Designing a nanobody against a WYL domain-containing protein

The target is a WYL domain-containing protein from Pirellulaceae: MNRIKSSQQASSRSHAISRVRQQVSKAMRDPDRWVIRITYRDADGVVTDRRVSPTRWKNDYLFRALCTGRGDHRQFDIRRIESIKLDNAADVLMHEGVIKK

The starting nanobody, numbered sequentially along its chain, is: QVQLQESGGGLVQAGGSLRLSCAASGSIYRIFAMGWYRQAPGKEREFVAGISRSGIAVYADSVKGRFTISRDNAKNTVYLQMNSLKPEDTAVYYCAVLAILYSSSGSTLDGLDFYWGQGTQVTVSS

Predicted structure:
């Protein structure tokens, strides 16, 4: 029971991380088309929504991206991404522009 | 740092057409999308149409089939062709861009953000 449960949790987390890596890489390869929306847990445990345009990988887990707001490039750890969605930039204009009035 | 120059607004009879333009200039690293919002008196500003740098367009349901958005990436310009205009289309139309700019020093980039034009009036009379 515990062994099967632990194996299923490890496999699920590995698949989740692999899916996030694939989505980040997809957006990185076509920055004219894709911007990603992530929920991200920082080192203090605070979860925030971010719009990012990934530019390069630093290693298997860390990537650099241009983020909404001031501050230029930031580094993100895919293990701290709690949700991820690829949007085309026109959809971002539609959804985000209305909110920021 | 960025200037959005809107043009093409005016007064037109119902059923008529207008073509809006918006040119972006300044210290621009990359424009990801350009588009249009509108605001009628006493109403909230609403999305009209947008187009990505790659050419993917999205429209509000109220304008689908009547409005066409297009772009010229070399000129950082977006166009909105508005056909079959209705009095309900009367509003100030605002150019909107999602972009990354160079910082004021020109050596670094500002973050991804939204930028807005001053608006152009479109009035559709019945």
């Amino acid at each position: 029971m515990n062994r099967i449960k632990s194996s299923q949790q490890a496999s699920s987390r590995s698949h989740a991380i692999s899916r996030v890596r694939q989505q980040v890489s997809k957006a990185m390869r076509d920055p004219d088309r894709w911007v990603i929306r992530i929920t991200y847990r920082d080192a203090d445990g605070v979860v925030t929504d971010r719009r990012v345009s990934p530019t390069r990988w630093k290693n298997d887990y860390l990537f650099r991206a241009l983020c909404t707001g001031r501050g230029d490039h930031r580094q993100f750890d895919i293990r701290r991404i709690e949700s991820i969605k690829l949007d085309n930039a026109a959809d971002v204009l539609m959804h985000e522009g209305v909110i920021k009035k | 740092q960025v200037q959005l120059q809107e043009s093409g607004g005016g007064l037109v009879q119902a059923g008529g057409s207008l073509r809006l333009s918006c040119a972006a200039s300044g210290s621009i690293y990359r424009i990801f999308a350009m588009g249009w919002y509108r605001q009628a008196p006493g109403k909230e500003r609403e999305f009209v149409a947008g187009i990505s740098r790659s050419g993917i367009a999205v429209y509000a349901d109220s304008v689908k089939g009547r409005f066409t958005i297009s772009r010229d990436n070399a000129k950082n310009t977006v166009y909105l062709q508005m056909n079959s205009l209705k009095p309900e289309d009367t509003a100030v139309y605002y150019c909107a861009v999602l972009a990354i700019l160079y910082s004021s020093s020109g050596s670094t980039l500002d973050g991804l953000d939204f930028y807005w034009g001053q608006g152009t009036q479109v009035t559709v009379s019945s």

Every structure and every effect on binding described here is predicted by computation, not measured.

In round 1, when isoleucine in place of Thr108 and asparagine in place of Phe114 are introduced into CDR3, the predicted complex is weaker. Thr108 only grazes the target's Asp72, but Phe114 lies against its Val92, Leu93, Glu96, Gly97 and Lys100. The variant cannot be placed reliably on the target. Polar asparagine probably suits that surface poorly, though the mutations are not separated. The starting design remains the parent, the best design so far.

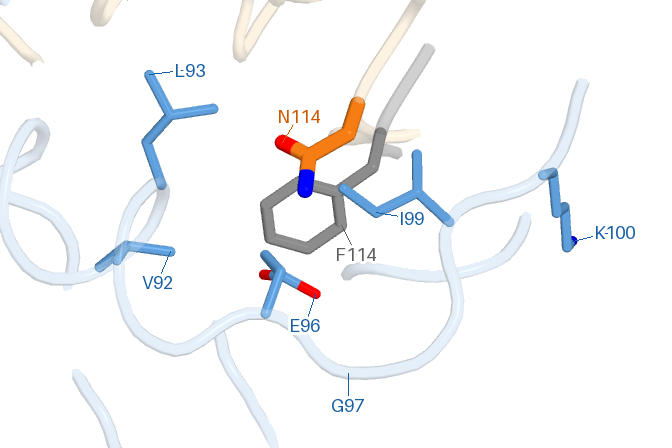
Asparagine in place of Phe114 near target Val92, Leu93 and Glu96, with the old side chain gray, the new one orange and target residues blue. Only one of the repeated predictions is pictured each time, with dashes for its possible hydrogen bonds; the text counts only contacts that most of the models share.

The round 2 variant, with leucine in place of Phe32 in CDR1, is expected to bind more strongly than the parent. Phenylalanine packs against the target's Val35 and Ser53, whereas leucine only brushes its Pro31, Asp32, Val35 and Ala89. Meanwhile the binder's Arg30 gains a salt bridge to target Asp32, so removing the ring may let the loop settle better. This variant becomes the parent.

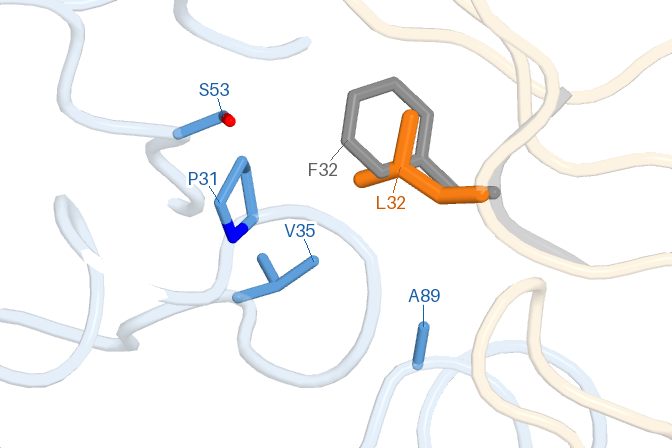
Leucine in place of Phe32, with target Pro31, Val35, Ser53 and Ala89.

If the binder acquires leucine in place of Ile56, tyrosine in place of Leu98, isoleucine in place of Leu109 and arginine in place of Leu112, as in round 3, the modelled complex is far less stable. In the parent, Ile56 of CDR2 meets the target's Asn88, while the CDR3 leucines cover its Val92, Leu66, His73 and Thr68. No dependable binding mode emerges. Added bulk and charge may disrupt this packing, and the parent stays.

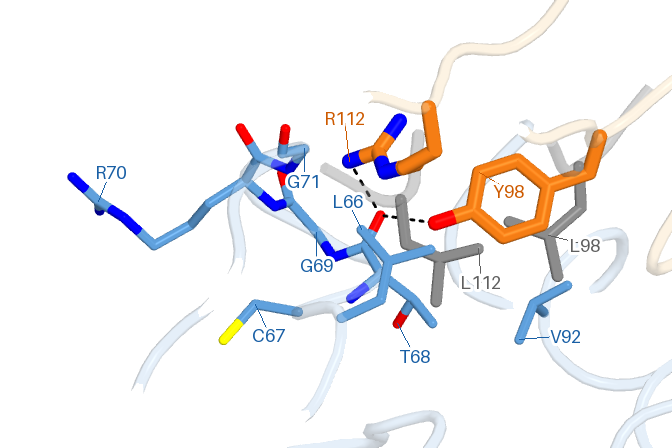
Arginine in place of Leu112 and tyrosine in place of Leu98, with target Leu66, Thr68 and Val92.

In round 4, histidine in place of Arg30, glutamine in place of Ser52, histidine in place of Val58 and tyrosine in place of Leu98 shift predicted binding very unfavorably. Arg30 supplies the salt bridge to target Asp32, and the other positions sit near the target's Ala89, Ala90, Val92 and Met94. The variant's placement is uncertain. Larger, more polar side chains plausibly crowd this nonpolar helix, and the set is dropped.

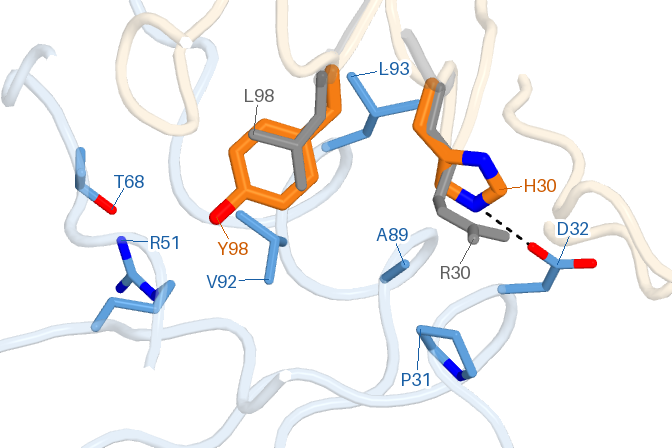
Tyrosine in place of Leu98 and histidine in place of Arg30, with target Pro31, Asp32 and Val92.

Round 5 introduces isoleucine in place of Leu32, methionine in place of Arg53, glycine in place of Ala96 and leucine in place of Ile100, and the computed complex is weaker. The binder's positions 32 and 100 keep their contacts. Uncharged Met53 loses arginine's salt bridge to target Asp32, Gly96 no longer reaches target Leu93, and framework Tyr37 loses its hydrogen bond to the backbone of target Met94. Any of these losses could contribute, and the parent is kept.

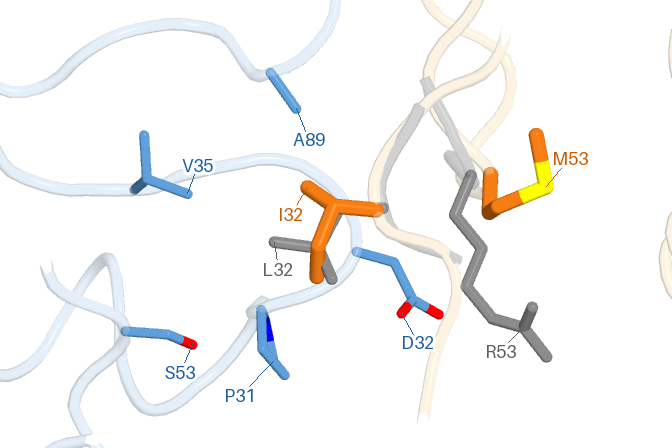
Isoleucine in place of Leu32 and methionine in place of Arg53, with target Pro31, Asp32 and Val35.

The round 6 variant, with threonine in place of Ile56, is predicted to bind on par with the parent. Both side chains rest on the target's Asn88, and the binder's Tyr37 adds a hydrogen bond to the backbone of target Val98. A polar neighbor such as asparagine apparently needs no large hydrophobic partner. The mutation is not kept.

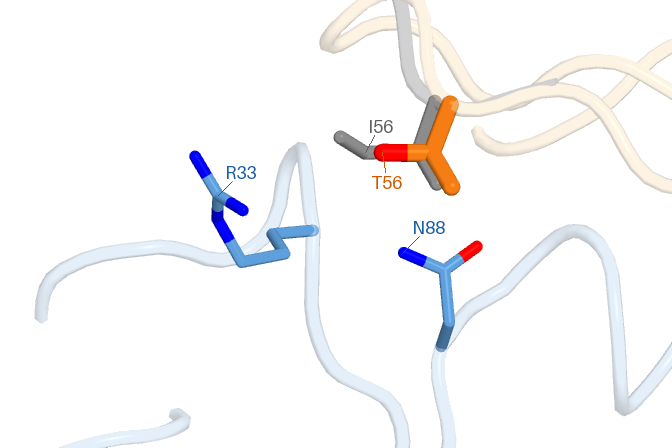
Threonine in place of Ile56, with target Arg33 and Asn88.

Given valine in place of Leu112 in round 7, the binder is expected to form a far less stable complex. Leucine packs against the target's Thr68, and with valine the model finds no convincing arrangement. Valine is also hydrophobic, but it is shorter and branches next to the backbone, so this single mutation suggests that shape matters here. The parent retains Leu112.

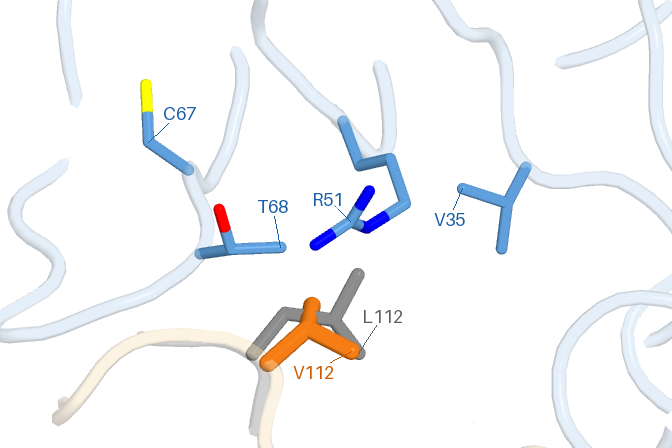
Valine in place of Leu112, with target Val35, Cys67 and Thr68.

In round 8, leucine in place of Phe114 moves predicted binding in an unfavorable direction. The ring spans the target's Val92, Leu93, Glu96 and Gly97, while leucine holds only Leu93. In the framework, Phe47 loses target Leu93, although Tyr37 gains a hydrogen bond to the backbone of target Val98. Reduced coverage of the helix is the likely cost, and the parent is unchanged.

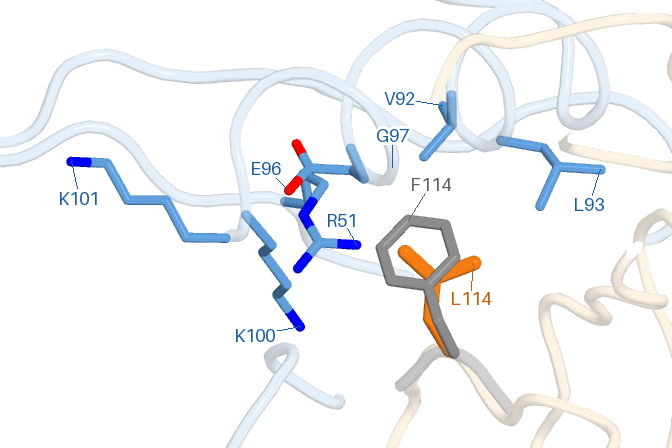
Leucine in place of Phe114, with target Val92, Leu93, Glu96 and Gly97.

When round 9 brings in leucine in place of Ser54, phenylalanine in place of both Leu98 and Leu109, and tyrosine in place of Leu112, the predicted complex is much weaker. Ser54 of CDR2 lies just within reach of the target's Asp32 and Arg33, and the leucines pack on its Val92, Leu66, His73 and Thr68. Every replacement is larger, so crowding is plausible, but there is no trustworthy structure to show it. The set is discarded.

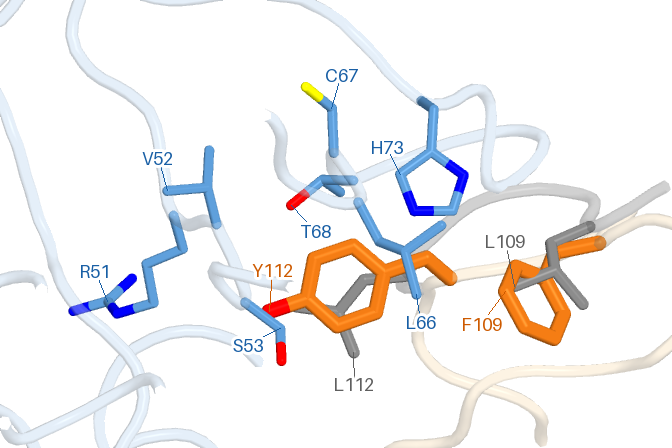
Tyrosine in place of Leu112 and phenylalanine in place of Leu109, with target Leu66, Thr68 and His73.

The round 10 variant, with alanine in place of both Ser54 and Ile100, should by prediction bind more strongly than the parent. Ala54 now packs against the target's Asp32 and Arg33 and forms a backbone-to-backbone hydrogen bond with Asp32, while Ala100 still touches target Leu66. The binder's Tyr29 also reaches Leu66, and its Leu112 gains a backbone hydrogen bond with target Cys67, although Phe47 loses target Leu93 and Phe114 loses target Val92. Small side chains may allow a closer approach. Both mutations enter the parent.

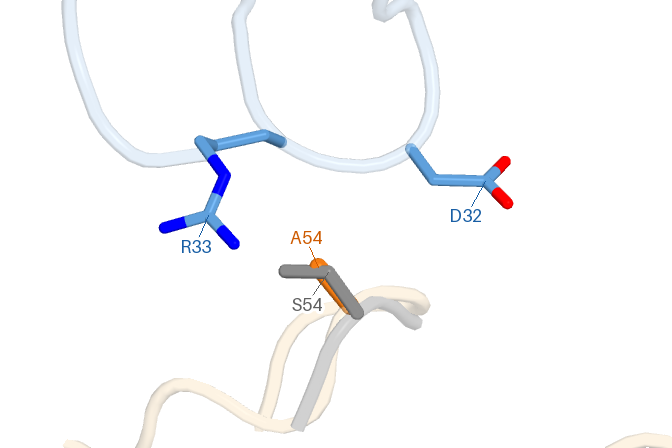
Alanine in place of Ser54, with target Asp32 and Arg33.

Assuming the binder acquires threonine in place of Arg53, arginine in place of Tyr102, serine in place of Asp110 and isoleucine in place of Phe114, as in round 11, the modelled complex is more stable. Thr53 stays against target Asp32 without the salt bridge, which thus seems dispensable. Ile114 keeps the ring's remaining contacts with target Leu93 and Glu96, and position 102 has no lasting contact before or after. Ser110 removes a negative charge near target Asp72, which may relieve repulsion, but the contacts do not single out a cause. All four are carried forward.

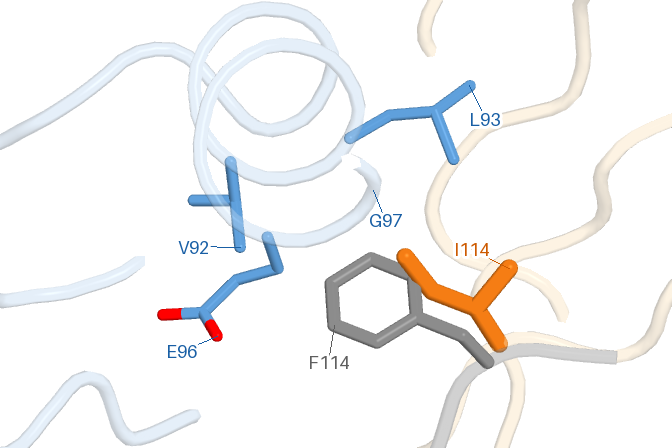
Isoleucine in place of Phe114, with target Val92, Leu93 and Glu96.

In round 12, isoleucine in place of Ala33, alanine in place of both Ser52 and Leu98, and arginine in place of Gly111 shift computed binding sharply for the worse. In the parent, Ala33, Ser52 and Leu98 face the target's helix around Ala89, Val92 and Leu93, and Gly111 forms a backbone hydrogen bond with its Gly71. The variant has no well-defined position on the target, so the cause is unresolved. The parent stays.

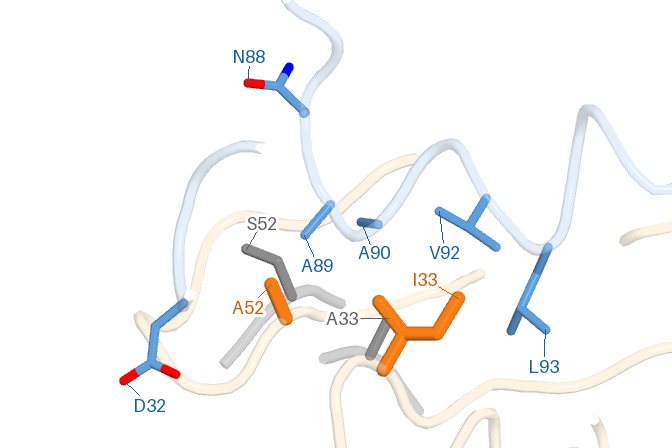
Isoleucine in place of Ala33 and alanine in place of Ser52, with target Ala89, Ala90 and Leu93.

When phenylalanine in place of Leu109 and isoleucine in place of Leu112 are introduced in round 13, the predicted complex is far weaker. Phe109 keeps the target's His73 but loses its Leu66. Ile112 preserves leucine's contacts with target Leu66, Cys67 and Thr68 and adds a backbone hydrogen bond with Gly69. These modest changes hardly explain so large a drop, though isoleucine shares valine's branching next to the backbone. Neither mutation is kept.

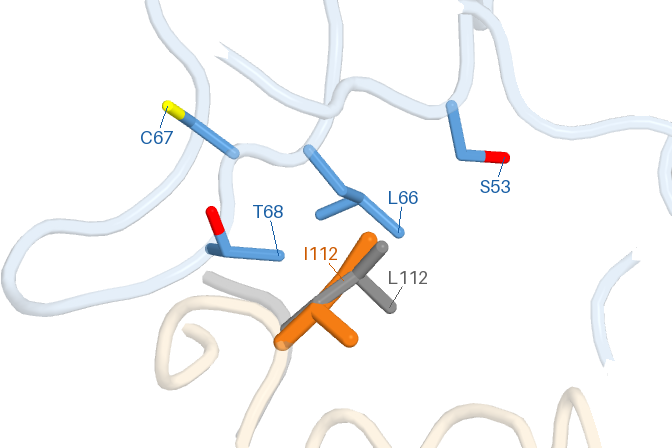
Isoleucine in place of Leu112, with target Leu66, Cys67 and Thr68.

The round 14 variant, with phenylalanine in place of Met34, tyrosine in place of Val58, isoleucine in place of Ala96 and alanine in place of Leu112, is expected to bind much more weakly than the parent. Phe34, like methionine, only skims target Leu93, while Ile96 now packs on it. Tyr58 gives up target Ala90 but reaches Asn88 and hydrogen bonds to Asp91. Ala112 gains a backbone hydrogen bond with target Gly69 but loses Leu66. Losing Leu112 may outweigh the new contacts, and the parent is retained.

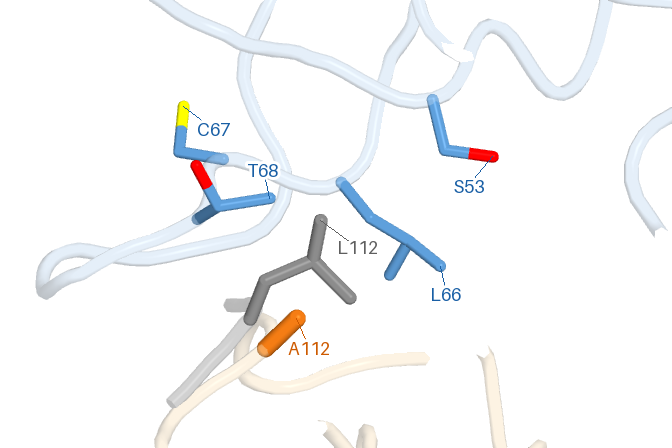
Alanine in place of Leu112, with target Leu66, Cys67 and Thr68.

If the current parent acquires threonine in place of Ile56, as in round 15, the modelled complex is about as stable as before. The contact with target Asn88 persists, and the binder's Thr53 gains a backbone hydrogen bond with target Asp32. Position 56 again appears tolerant, and the parent is unchanged.

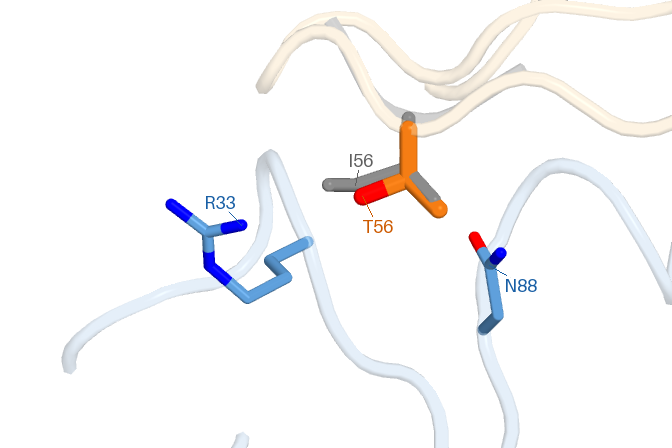
Threonine in place of Ile56, beside target Arg33 and Asn88.

In round 16, glutamate in place of Gly35, isoleucine in place of Gly50, valine in place of Ser52 and tyrosine in place of Thr53 shift predicted binding very unfavorably. Both glycines lie close to the target's Leu93, Ser52 is near its Ala89 and Ala90, and Thr53 rests on its Asp32. No credible complex is obtained. The small residues probably leave room for the target's helix, which bulk or a buried charge would obstruct. The set is dropped.

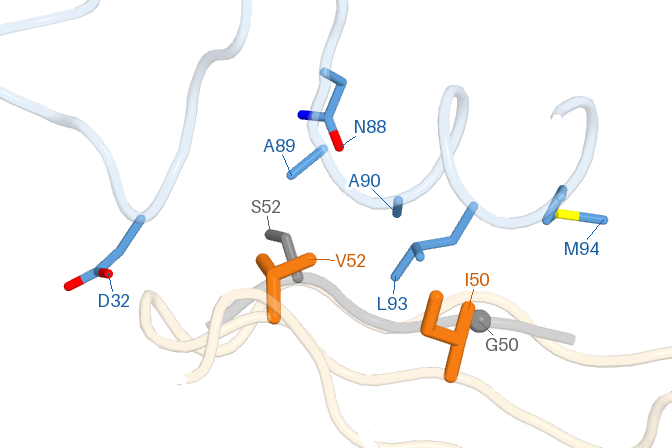
Valine in place of Ser52 and isoleucine in place of Gly50, with target Ala89, Ala90 and Leu93.

When isoleucine in place of Val58 is introduced in round 17, the computed complex is essentially no different. Isoleucine keeps valine's packing on the target's Ala90 and Met94 and extends to its Asp91. The extra carbon evidently fits but adds little alone, so the parent stays.

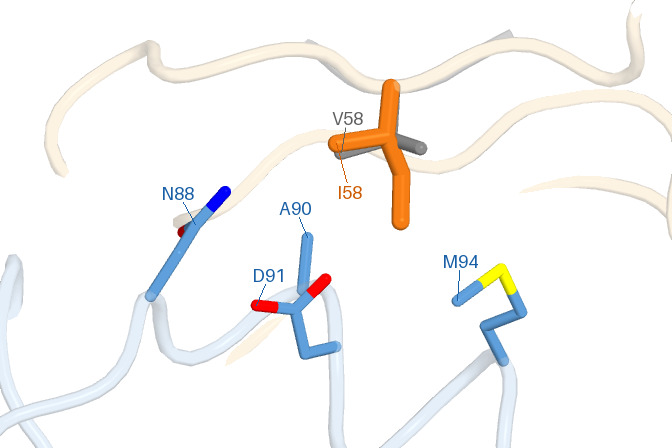
Isoleucine in place of Val58, with target Ala90, Asp91 and Met94.

The round 18 variant, with valine in place of Ala33, threonine in place of Ile56, isoleucine in place of Val58 and serine in place of Asp113, is predicted to bind more strongly than the parent. Val33 keeps target Leu93 and trades Ala89 for Ala90, Thr56 moves from target Asn88 to Ala90, and Ile58 again adds Asp91. Position 113 makes no persistent contact either way. The binder's Leu32 now packs on target Val35, Ala89 and Val92, while framework Trp116 loses target Gly97. Since the mutations at 56 and 58 are neutral alone, the gain may come from the others or from the combination. All four are kept.

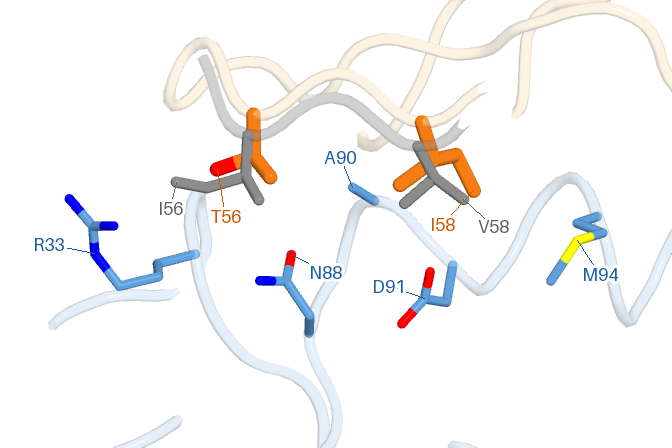
Isoleucine in place of Val58 and threonine in place of Ile56, with target Asn88, Ala90, Asp91 and Met94.

This variant is the best design overall, with a confidently modelled interface and far stronger predicted binding than the starting nanobody: QVQLQESGGGLVQAGGSLRLSCAASGSIYRILVMGWYRQAPGKEREFVAGISTAGTAIYADSVKGRFTISRDNAKNTVYLQMNSLKPEDTAVYYCAVLAALRSSSGSTLSGLSIYWGQGTQVTVSS

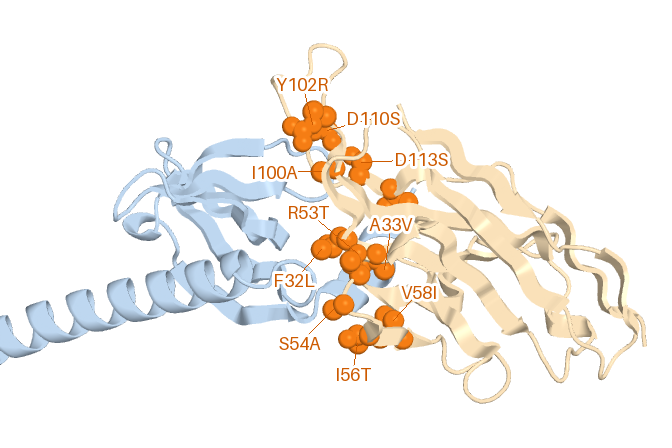
The final complex, with the target pale blue, the binder pale orange and side chains that differ from the start as orange spheres.

The predictions favor close, mostly aliphatic packing around the target's helical stretch from Ala89 to Gly97, especially Leu93. The binder supplies it through Leu32, Val33, Ile58, Leu98 and Ile114, with framework Phe47 packing alongside and Tyr37 hydrogen bonding to the target's backbone. The binder's positions 35, 50 and 52 seem best left small, on evidence from grouped mutations. Its position 56 accepts isoleucine or threonine, and 114 is served by phenylalanine or isoleucine, with leucine predicted to bind less well than phenylalanine.

Along the target's Leu66, Cys67, Thr68 and His73, the predictions favor the binder's Leu109 and Leu112, with Ala100 and Tyr29 nearby. Leu112 appears especially demanding, since every variant that replaces it fares far worse, although only valine is tested alone. At the target's Pro31 to Arg33 loop, Arg30 and the compact Thr53 and Ala54 suffice without a salt bridge. Overall, the predictions argue against rings or charges in place of the CDR3 leucines, and against bulk in the binder's small positions facing the helix.